Mutating a nanobody against a PemK-like, MazF-like toxin

The target was a PemK-like, MazF-like toxin of a type II toxin-antitoxin system from Lachnospiraceae: MVSQGEIIKVEGIKNHLLVVSRDIINENEVCIVIPLSNNFSESVTHIKNSFSKDLLITEQLRYIDLNTRFYKKLGTLPLNEMQNIIDVIQGLFDIL

The starting nanobody, numbered sequentially along its chain, was: QVKLEESGGGLVQAGGSLRLSCAASGSVSSLSSMGWFRQAPGKEREFVADINLKDGTKYYADSVKGRFTIYRDNYKNTVYLQMNSLKPEDTAVYYCNAEGEETGPFYWGQGTQVTVSS

Predicted complex (target, then binder):
């Protein structure tokens, strides 16, 4: 099982991925992730992290079924970074 | 186009040590990482350790942190897994794994058996 805040590498997916879903989602070996990428400039939704120099692309949410793929757990972001990342993601869905 | 050959497995008593080796050949300049997975009887293959071949950053499963060390030698196409303080639950087939910089499946070795007796 993966946990919120883990950085993973999934077989067949180029980018490293941050798990943003809570354990209530993750417990069935599924998750929602955002990619780390060097293809974008820093912005309010393309943000830095302590894992690598690639940016988190918070609008590129993706569902992944890990039951069908091998993956590696590469690390875990600190809780304070995760709080900021989740705040940015929540802002994507603000009703104006 | 990449071949991985494991060696160094065997039988060891609990508390003992083993060193696994994985030699890569073929199109090795395209590899971004090399590492290890393991599969115990009746269990799914699980991540053990990985090393980024560009910057040397090392990653470990929580279950092996502080006991296992991954490293590469001067030839950069060979990685080692030093396994210390071995436990019976470390008994598994250990698979070398590698990944290229582009999207594709992981490359896998044939596996080497590690058996830890109590």
């Amino acid at each position: 099982m993966v946990s919120q805040g883990e950085i993973i590498k999934v077989e067949g997916i180029k980018n490293h991925l941050l798990v943003v879903s809570r354990d209530i989602i993750n417990e069935n070996e599924v998750c929602i992730v955002i990619p780390l990428s060097n293809n974008f400039s820093e912005s309010v939704t393309h943000i830095k992290n302590s894992f690598s120099k690639d940016l988190l692309i918070t609008e590129q949410l993706r569902y992944i079924d890990l039951n069908t793929r091998f993956y590696k757990k590469l690390g875990t972001l600190p809780l304070n970074e995760m709080q900021n990342i989740i705040d940015v993601i929540q802002g994507l869905f603000d009703i104006l | 186009q990449v071949k991985l050959e494991e060696s160094g497995g065997g039988l060891v008593q609990a508390g003992g040590s083993l060193r696994l080796s994985c030699a890569a050949s073929g199109s090795v300049s395209s590899l971004s990482s090399m590492g290890w997975f393991r599969q115990a009887p009746g269990k799914e293959r699980e991540f053990v350790a990985d090393i980024n071949l560009k910057d040397g950053t090392k990653y470990y499963a929580d279950s092996v942190k502080g006991r296992f060390t991954i490293y590469r030698d001067n030839y950069k196409n060979t990685v080692y897994l030093q396994m210390n303080s071995l436990k019976p639950e470390d008994t598994a087939v250990y698979y070398c794994n590698a990944e290229g910089e582009e999207t594709g499946p992981f490359y896998w070795g044939q596996g080497t058996q590690v058996t830890v007796s109590s």

All structures and outcomes here came from computation, and none was measured by experiment.

Design 1. Let's talk about E101K, a charge reversal in the binder's CDR3, where the glutamate had no lasting contact with the target. It made no real difference to predicted binding, and the starting design remained the parent. The lysine found no partner either, which probably explains why the charge mattered so little.

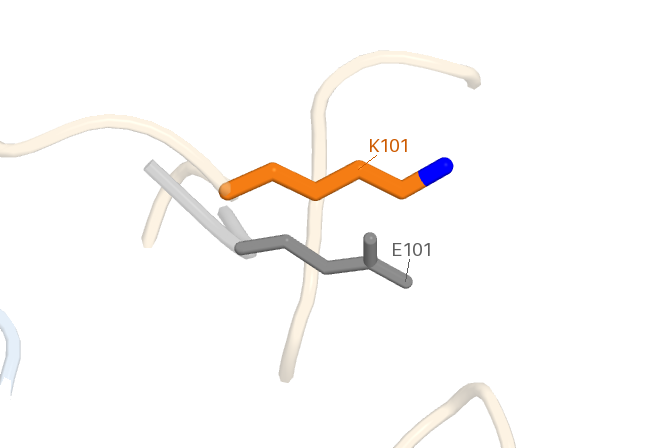
E101K, with no target residue near enough to draw; close-ups show old side chains in gray, new ones in orange and target residues in blue. Only one of the repeated predictions is pictured each time, with dashes for its possible hydrogen bonds; some don't hold up in repeat predictions, and the text doesn't count them.

Design 2. With F106V, the binder gave up a CDR3 phenylalanine that lay against target E11, F70 and K72 and hydrogen-bonded to E11 through its backbone. Predicted affinity fell sharply, so the parent stayed. No reliable pose emerged. A short, branched valine presumably could not cover the surface that the flat ring had spanned.

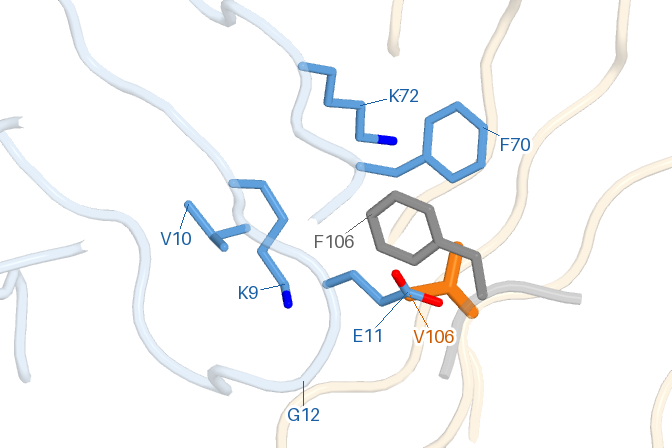
F106V beside target K9, V10, E11, G12, F70 and K72.

Design 3. S33W replaced a CDR1 serine that hydrogen-bonded to target K72. Set against the parent, this variant came out far behind in predicted affinity and was dropped. The complex could not be modelled with confidence. Tryptophan removed the hydroxyl and, perhaps more seriously, put a bulky ring system where there seemed to be little room.

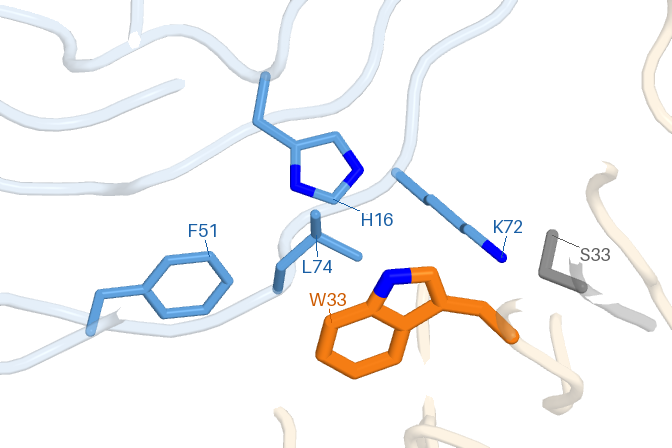
S33W with target H16, F51, K72 and L74.

Design 4. S30I+N97Q changed a CDR1 serine with no regular target contact and a CDR3 asparagine that hydrogen-bonded to target K72. Engineered into the parent, the pair tightened predicted binding, and this became the new parent. Q97 kept the hydrogen bond with a longer amide side chain, while I30 stayed off the target. These contacts did not explain the gain, and neither mutation could be credited alone.

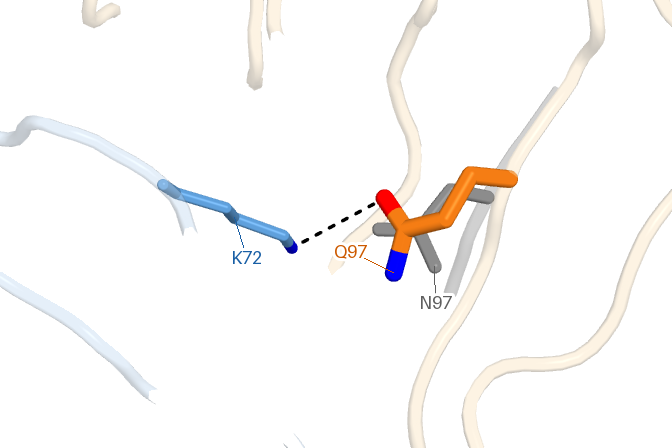
N97Q next to target K72.

Design 5. E99W removed a CDR3 glutamate that, in the current parent, rested against target K9 and formed salt bridges with K9 and K72. Incorporating it greatly reduced predicted affinity, and it was discarded. The model gave no dependable pose. A carboxylate suits a spot between lysines, so the lost charge, the added bulk or both were likely responsible.

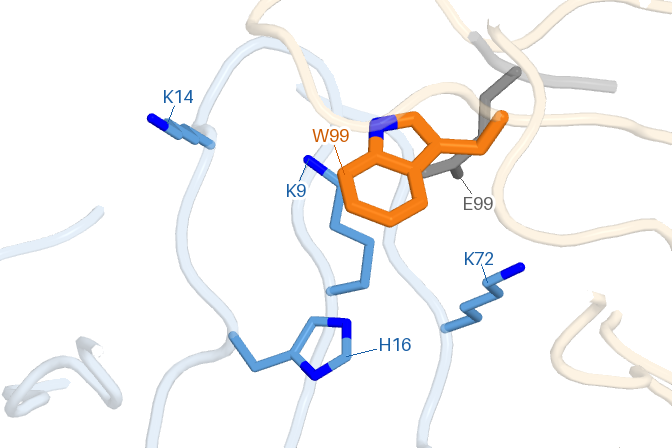
E99W among target K9, K14, H16 and K72.

Design 6. Let's turn to P105E, at a CDR3 proline that only grazed target E11. It helped predicted binding greatly and gave us a new parent. The glutamate itself merely brushed target G12, but its neighbors found new partners. Binder E102 formed a salt bridge with target K14, the G104 backbone hydrogen-bonded to target K9, and F106 settled against K9 too. In exchange, binder E99 lost its salt bridge to K9, F106 its backbone bond to E11, and F47 its contact with target K73. Since proline restricts the backbone, replacing it may have let the loop settle into a better fit.

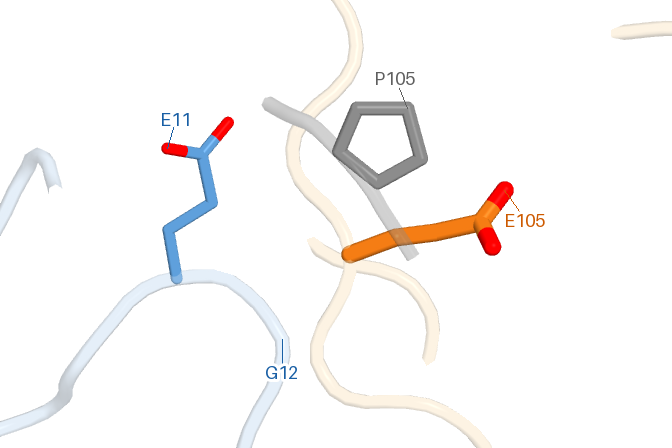
P105E near target E11 and G12.

Design 7. D50S+F106W modified the binder at a CDR2 aspartate that lay against target K72 and formed a salt bridge with it, and at the phenylalanine now touching target K9, V10, E11, F70 and K72. Predicted affinity dropped steeply, and the parent was kept. S50 still touched K72 but had no charge to pair with it. W106 kept the old contacts and added target Y71. Binder E99 regained its salt bridge to target K9, while G104 lost its backbone bond there. Losing the aspartate's charge plausibly hurt, though the larger ring could have contributed.

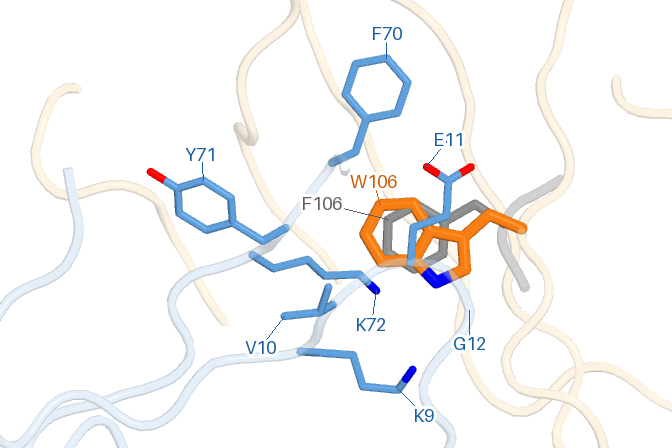
F106W against target K9, V10, E11, G12, F70, Y71 and K72.

Design 8. E105D+F106L shortened the glutamate that skimmed target G12 and replaced the adjacent ring, which reached from target K9 to K72. In predicted affinity, the variant trailed the parent by a wide margin and was set aside. It had no trustworthy pose. Leucine is hydrophobic but not flat, and the result echoed the valine at 106, although the aspartate's share was unknown.

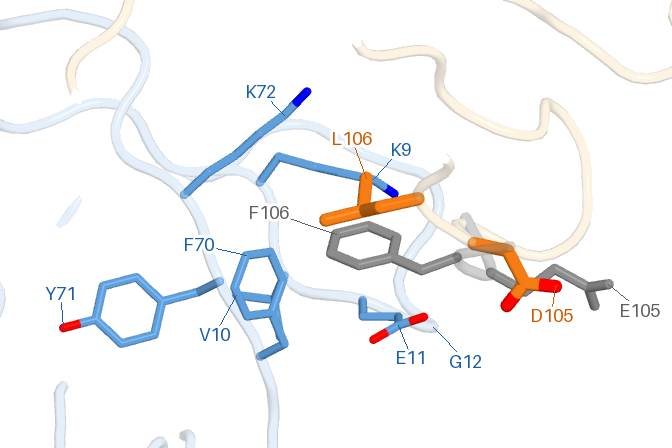
E105D+F106L with target K9, V10, E11, G12, F70, Y71 and K72.

Design 9. E99I+F106I put isoleucines in place of the glutamate that touched target K9 and paired with K72, and of the phenylalanine lying on those same lysines. Built into the parent, they loosened predicted binding severely and were not retained. The binder could not be placed with any certainty. Each position had already proved sensitive alone, and isoleucine supplied neither the charge of one nor the ring of the other.

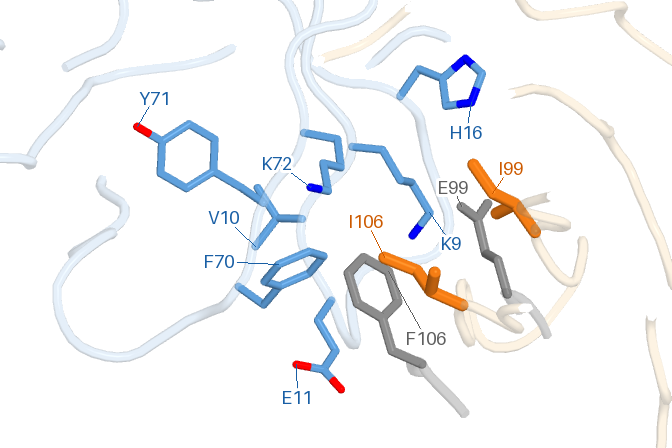
E99I+F106I with target K9, V10, E11, H16, F70, Y71 and K72.

Design 10. S33D+F106H changed the serine that hydrogen-bonded to target K72 and the phenylalanine that lay against it. Incorporating both reduced predicted affinity, so the parent stood. Despite its negative charge, D33 hardly reached K72, and H106 held on to only target E11 and F70. Binder E99 recovered its salt bridge to target K9 and T103 made a backbone-to-backbone hydrogen bond with target I13, but G104 lost its bond to K9. The smaller, more polar ring probably covered the patch less well, though either mutation could have been costly.

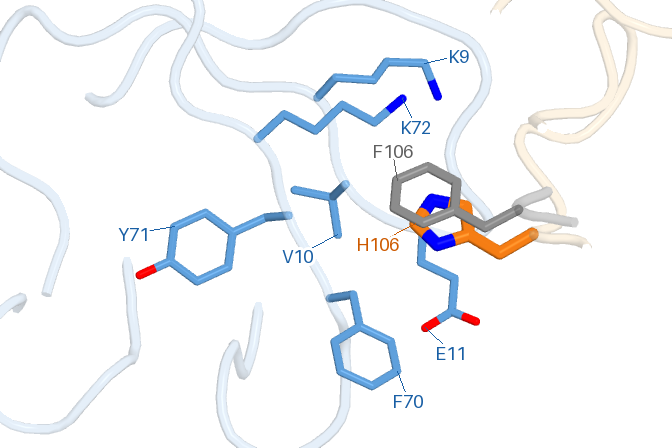
F106H beside target K9, V10, E11, F70, Y71 and K72.

Design 11. Now consider T103E+F106E, in which glutamates replaced a CDR3 threonine lightly touching target G12, I13 and K14, and the phenylalanine spanning target K9 to K72. The pair hurt predicted binding badly and went no further. No convincing pose was found. Nearby lysines might seem to invite acids, but a carboxylate at 106 would lose the ring's nonpolar contact and sit close to target E11. The effect of E103 could not be separated out.

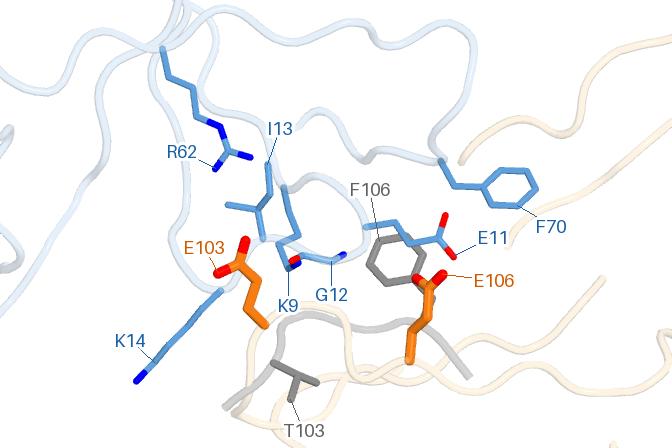
T103E+F106E, overlaid on the parent's pose, with target K9, E11, G12, I13, K14, R62 and F70.

Design 12. Through Y59R+T103S, the binder exchanged a CDR2 tyrosine resting on target F51 and L74, and the threonine at the edge of target G12, I13 and K14. Its predicted affinity fell, leaving the parent in place. S103 kept those light contacts. R59 still touched L74 and hydrogen-bonded to the target's K73 backbone, but it left F51 and brought positive charge close to K72. Binder S33 lost its hydrogen bond to K72, D50 its close packing there, and F106 its contact with target V10. Repulsion and the loss of an aromatic ring were likely causes, though the arginine was not tested alone.

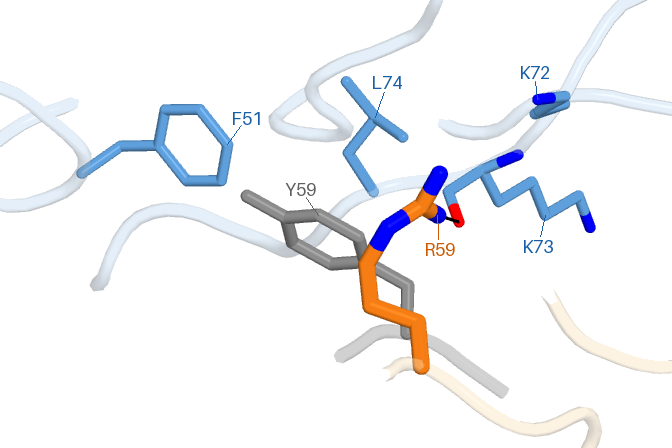
Y59R with target F51, K72, K73 and L74.

Design 13. Q97N+F106W shortened the glutamine that hydrogen-bonded to target K72 and enlarged the ring beside that lysine. The variant's predicted affinity came out behind the parent's, and it was not kept. N97 preserved the hydrogen bond. As in design 7, W106 reached target Y71, binder E99 paired with target K9, and G104 lost its backbone bond to K9. That recurrence suggested that tryptophan shifted the loop, while the milder loss here was consistent with D50's charge being useful.

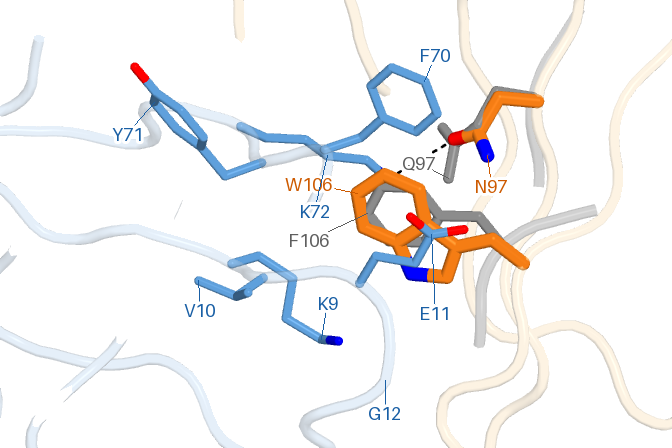
Q97N+F106W with target K9, V10, E11, G12, F70, Y71 and K72.

Design 14. S33T+Q97N altered the serine and the glutamine that both hydrogen-bonded to target K72. Introduced into the parent, these mutations strengthened predicted binding and were carried forward. N97 kept its hydrogen bond, whereas T33 made only glancing contact with K72. Binder F47 gained contact with target L74, D50 eased away from K72 while keeping its salt bridge, and F106 left target V10. The contacts offered no clear reason for the gain, but the hydrogen bond from position 33 was apparently dispensable.

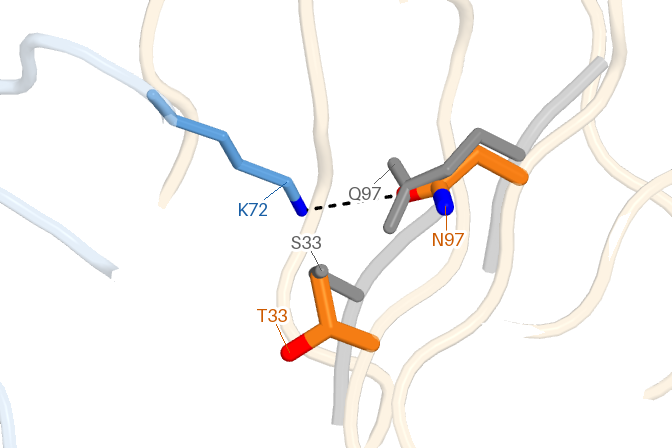
S33T+Q97N around target K72.

Design 15. E102D+F106Q shortened the CDR3 glutamate that formed a salt bridge with target K14 and replaced the ring on target K9, E11, F70 and K72. Incorporating them cut predicted affinity drastically, and the parent was unchanged. The pose became too uncertain to read. Aspartate may have fallen short of K14, but losing the ring could have been enough, as with the other nonaromatic residues at 106.

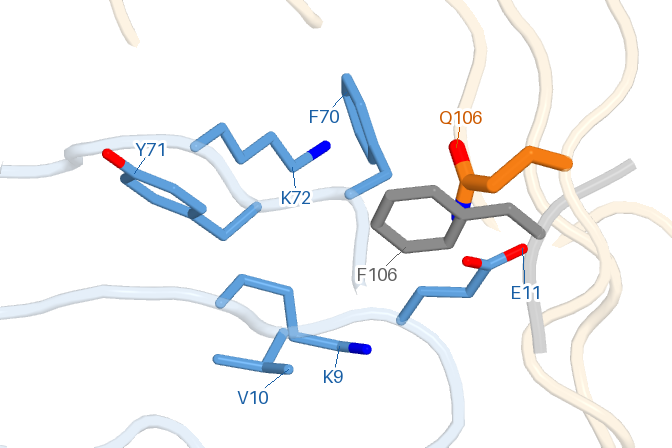
F106Q near target K9, V10, E11, F70, Y71 and K72.

Design 16. Let's look at L31I, at a CDR1 leucine that made no consistent contact with the target. It left predicted binding about the same, so the parent was retained. Isoleucine also stayed clear of the target, and so similar a side chain probably disturbed little.

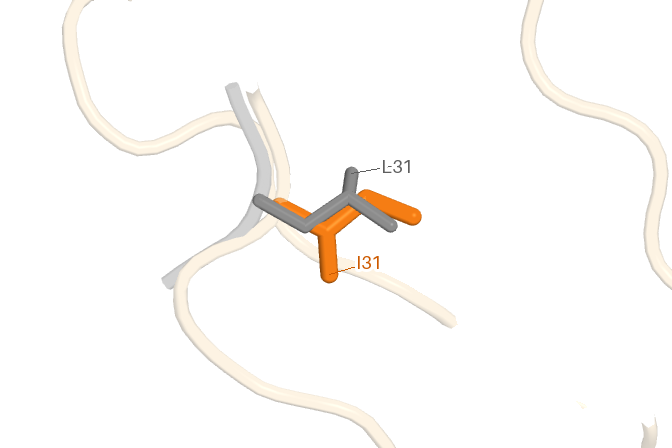
L31I, with no target residue close enough to be shown.

The best overall was design 14, carrying S30I+S33T+P105E, with position 97 back at its original asparagine. It had a confidently modelled interface and was predicted to bind far better than the start.

Its sequence was: QVKLEESGGGLVQAGGSLRLSCAASGSVSILSTMGWFRQAPGKEREFVADINLKDGTKYYADSVKGRFTIYRDNYKNTVYLQMNSLKPEDTAVYYCNAEGEETGEFYWGQGTQVTVSS

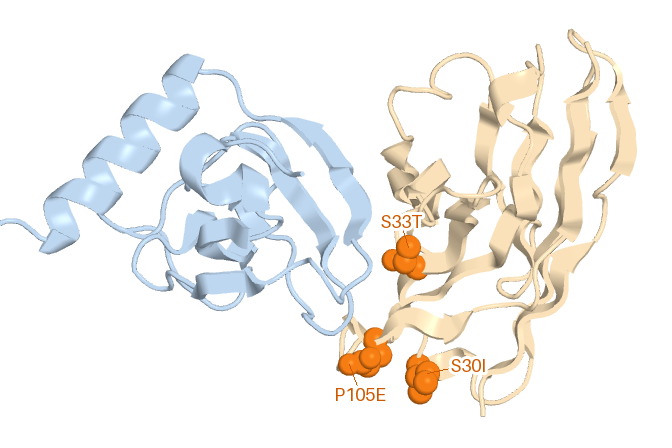
The final complex, with the target in pale blue, the binder in pale orange and side chains that differ from the start as orange spheres.

So what did this target want? The predictions favored acidic and aromatic side chains arranged around its lysines, above all K72 on a strand. Binder D50 and E99 formed salt bridges with K72, and N97 offered it an amide, a job glutamine could also do. Phenylalanine at 106 lay across target K9, E11, F70 and K72, and every design that replaced it fared worse, although only valine was tested alone.

Around that center, binder Y59 covered target F51 and L74, while framework F37, F47, R45 and W108, never mutated, made contacts across target F70, K72 and L74. In CDR3, the predictions preferred glutamate to proline at 105, even though it ended up near the like charge of target E11. The benefit seemed to come from letting binder E102 reach target K14 and the G104 backbone bond to target K9 and, in the final design, G12.

The predictions favored a small residue such as threonine at 33 and tolerated the changes tried at 31 and 101. They argued against tryptophan at 33 or 99 and against giving up the phenylalanine at 106. More tentatively, they also disfavored removing the acid at 50 or placing a positive charge at 59, close to target K72.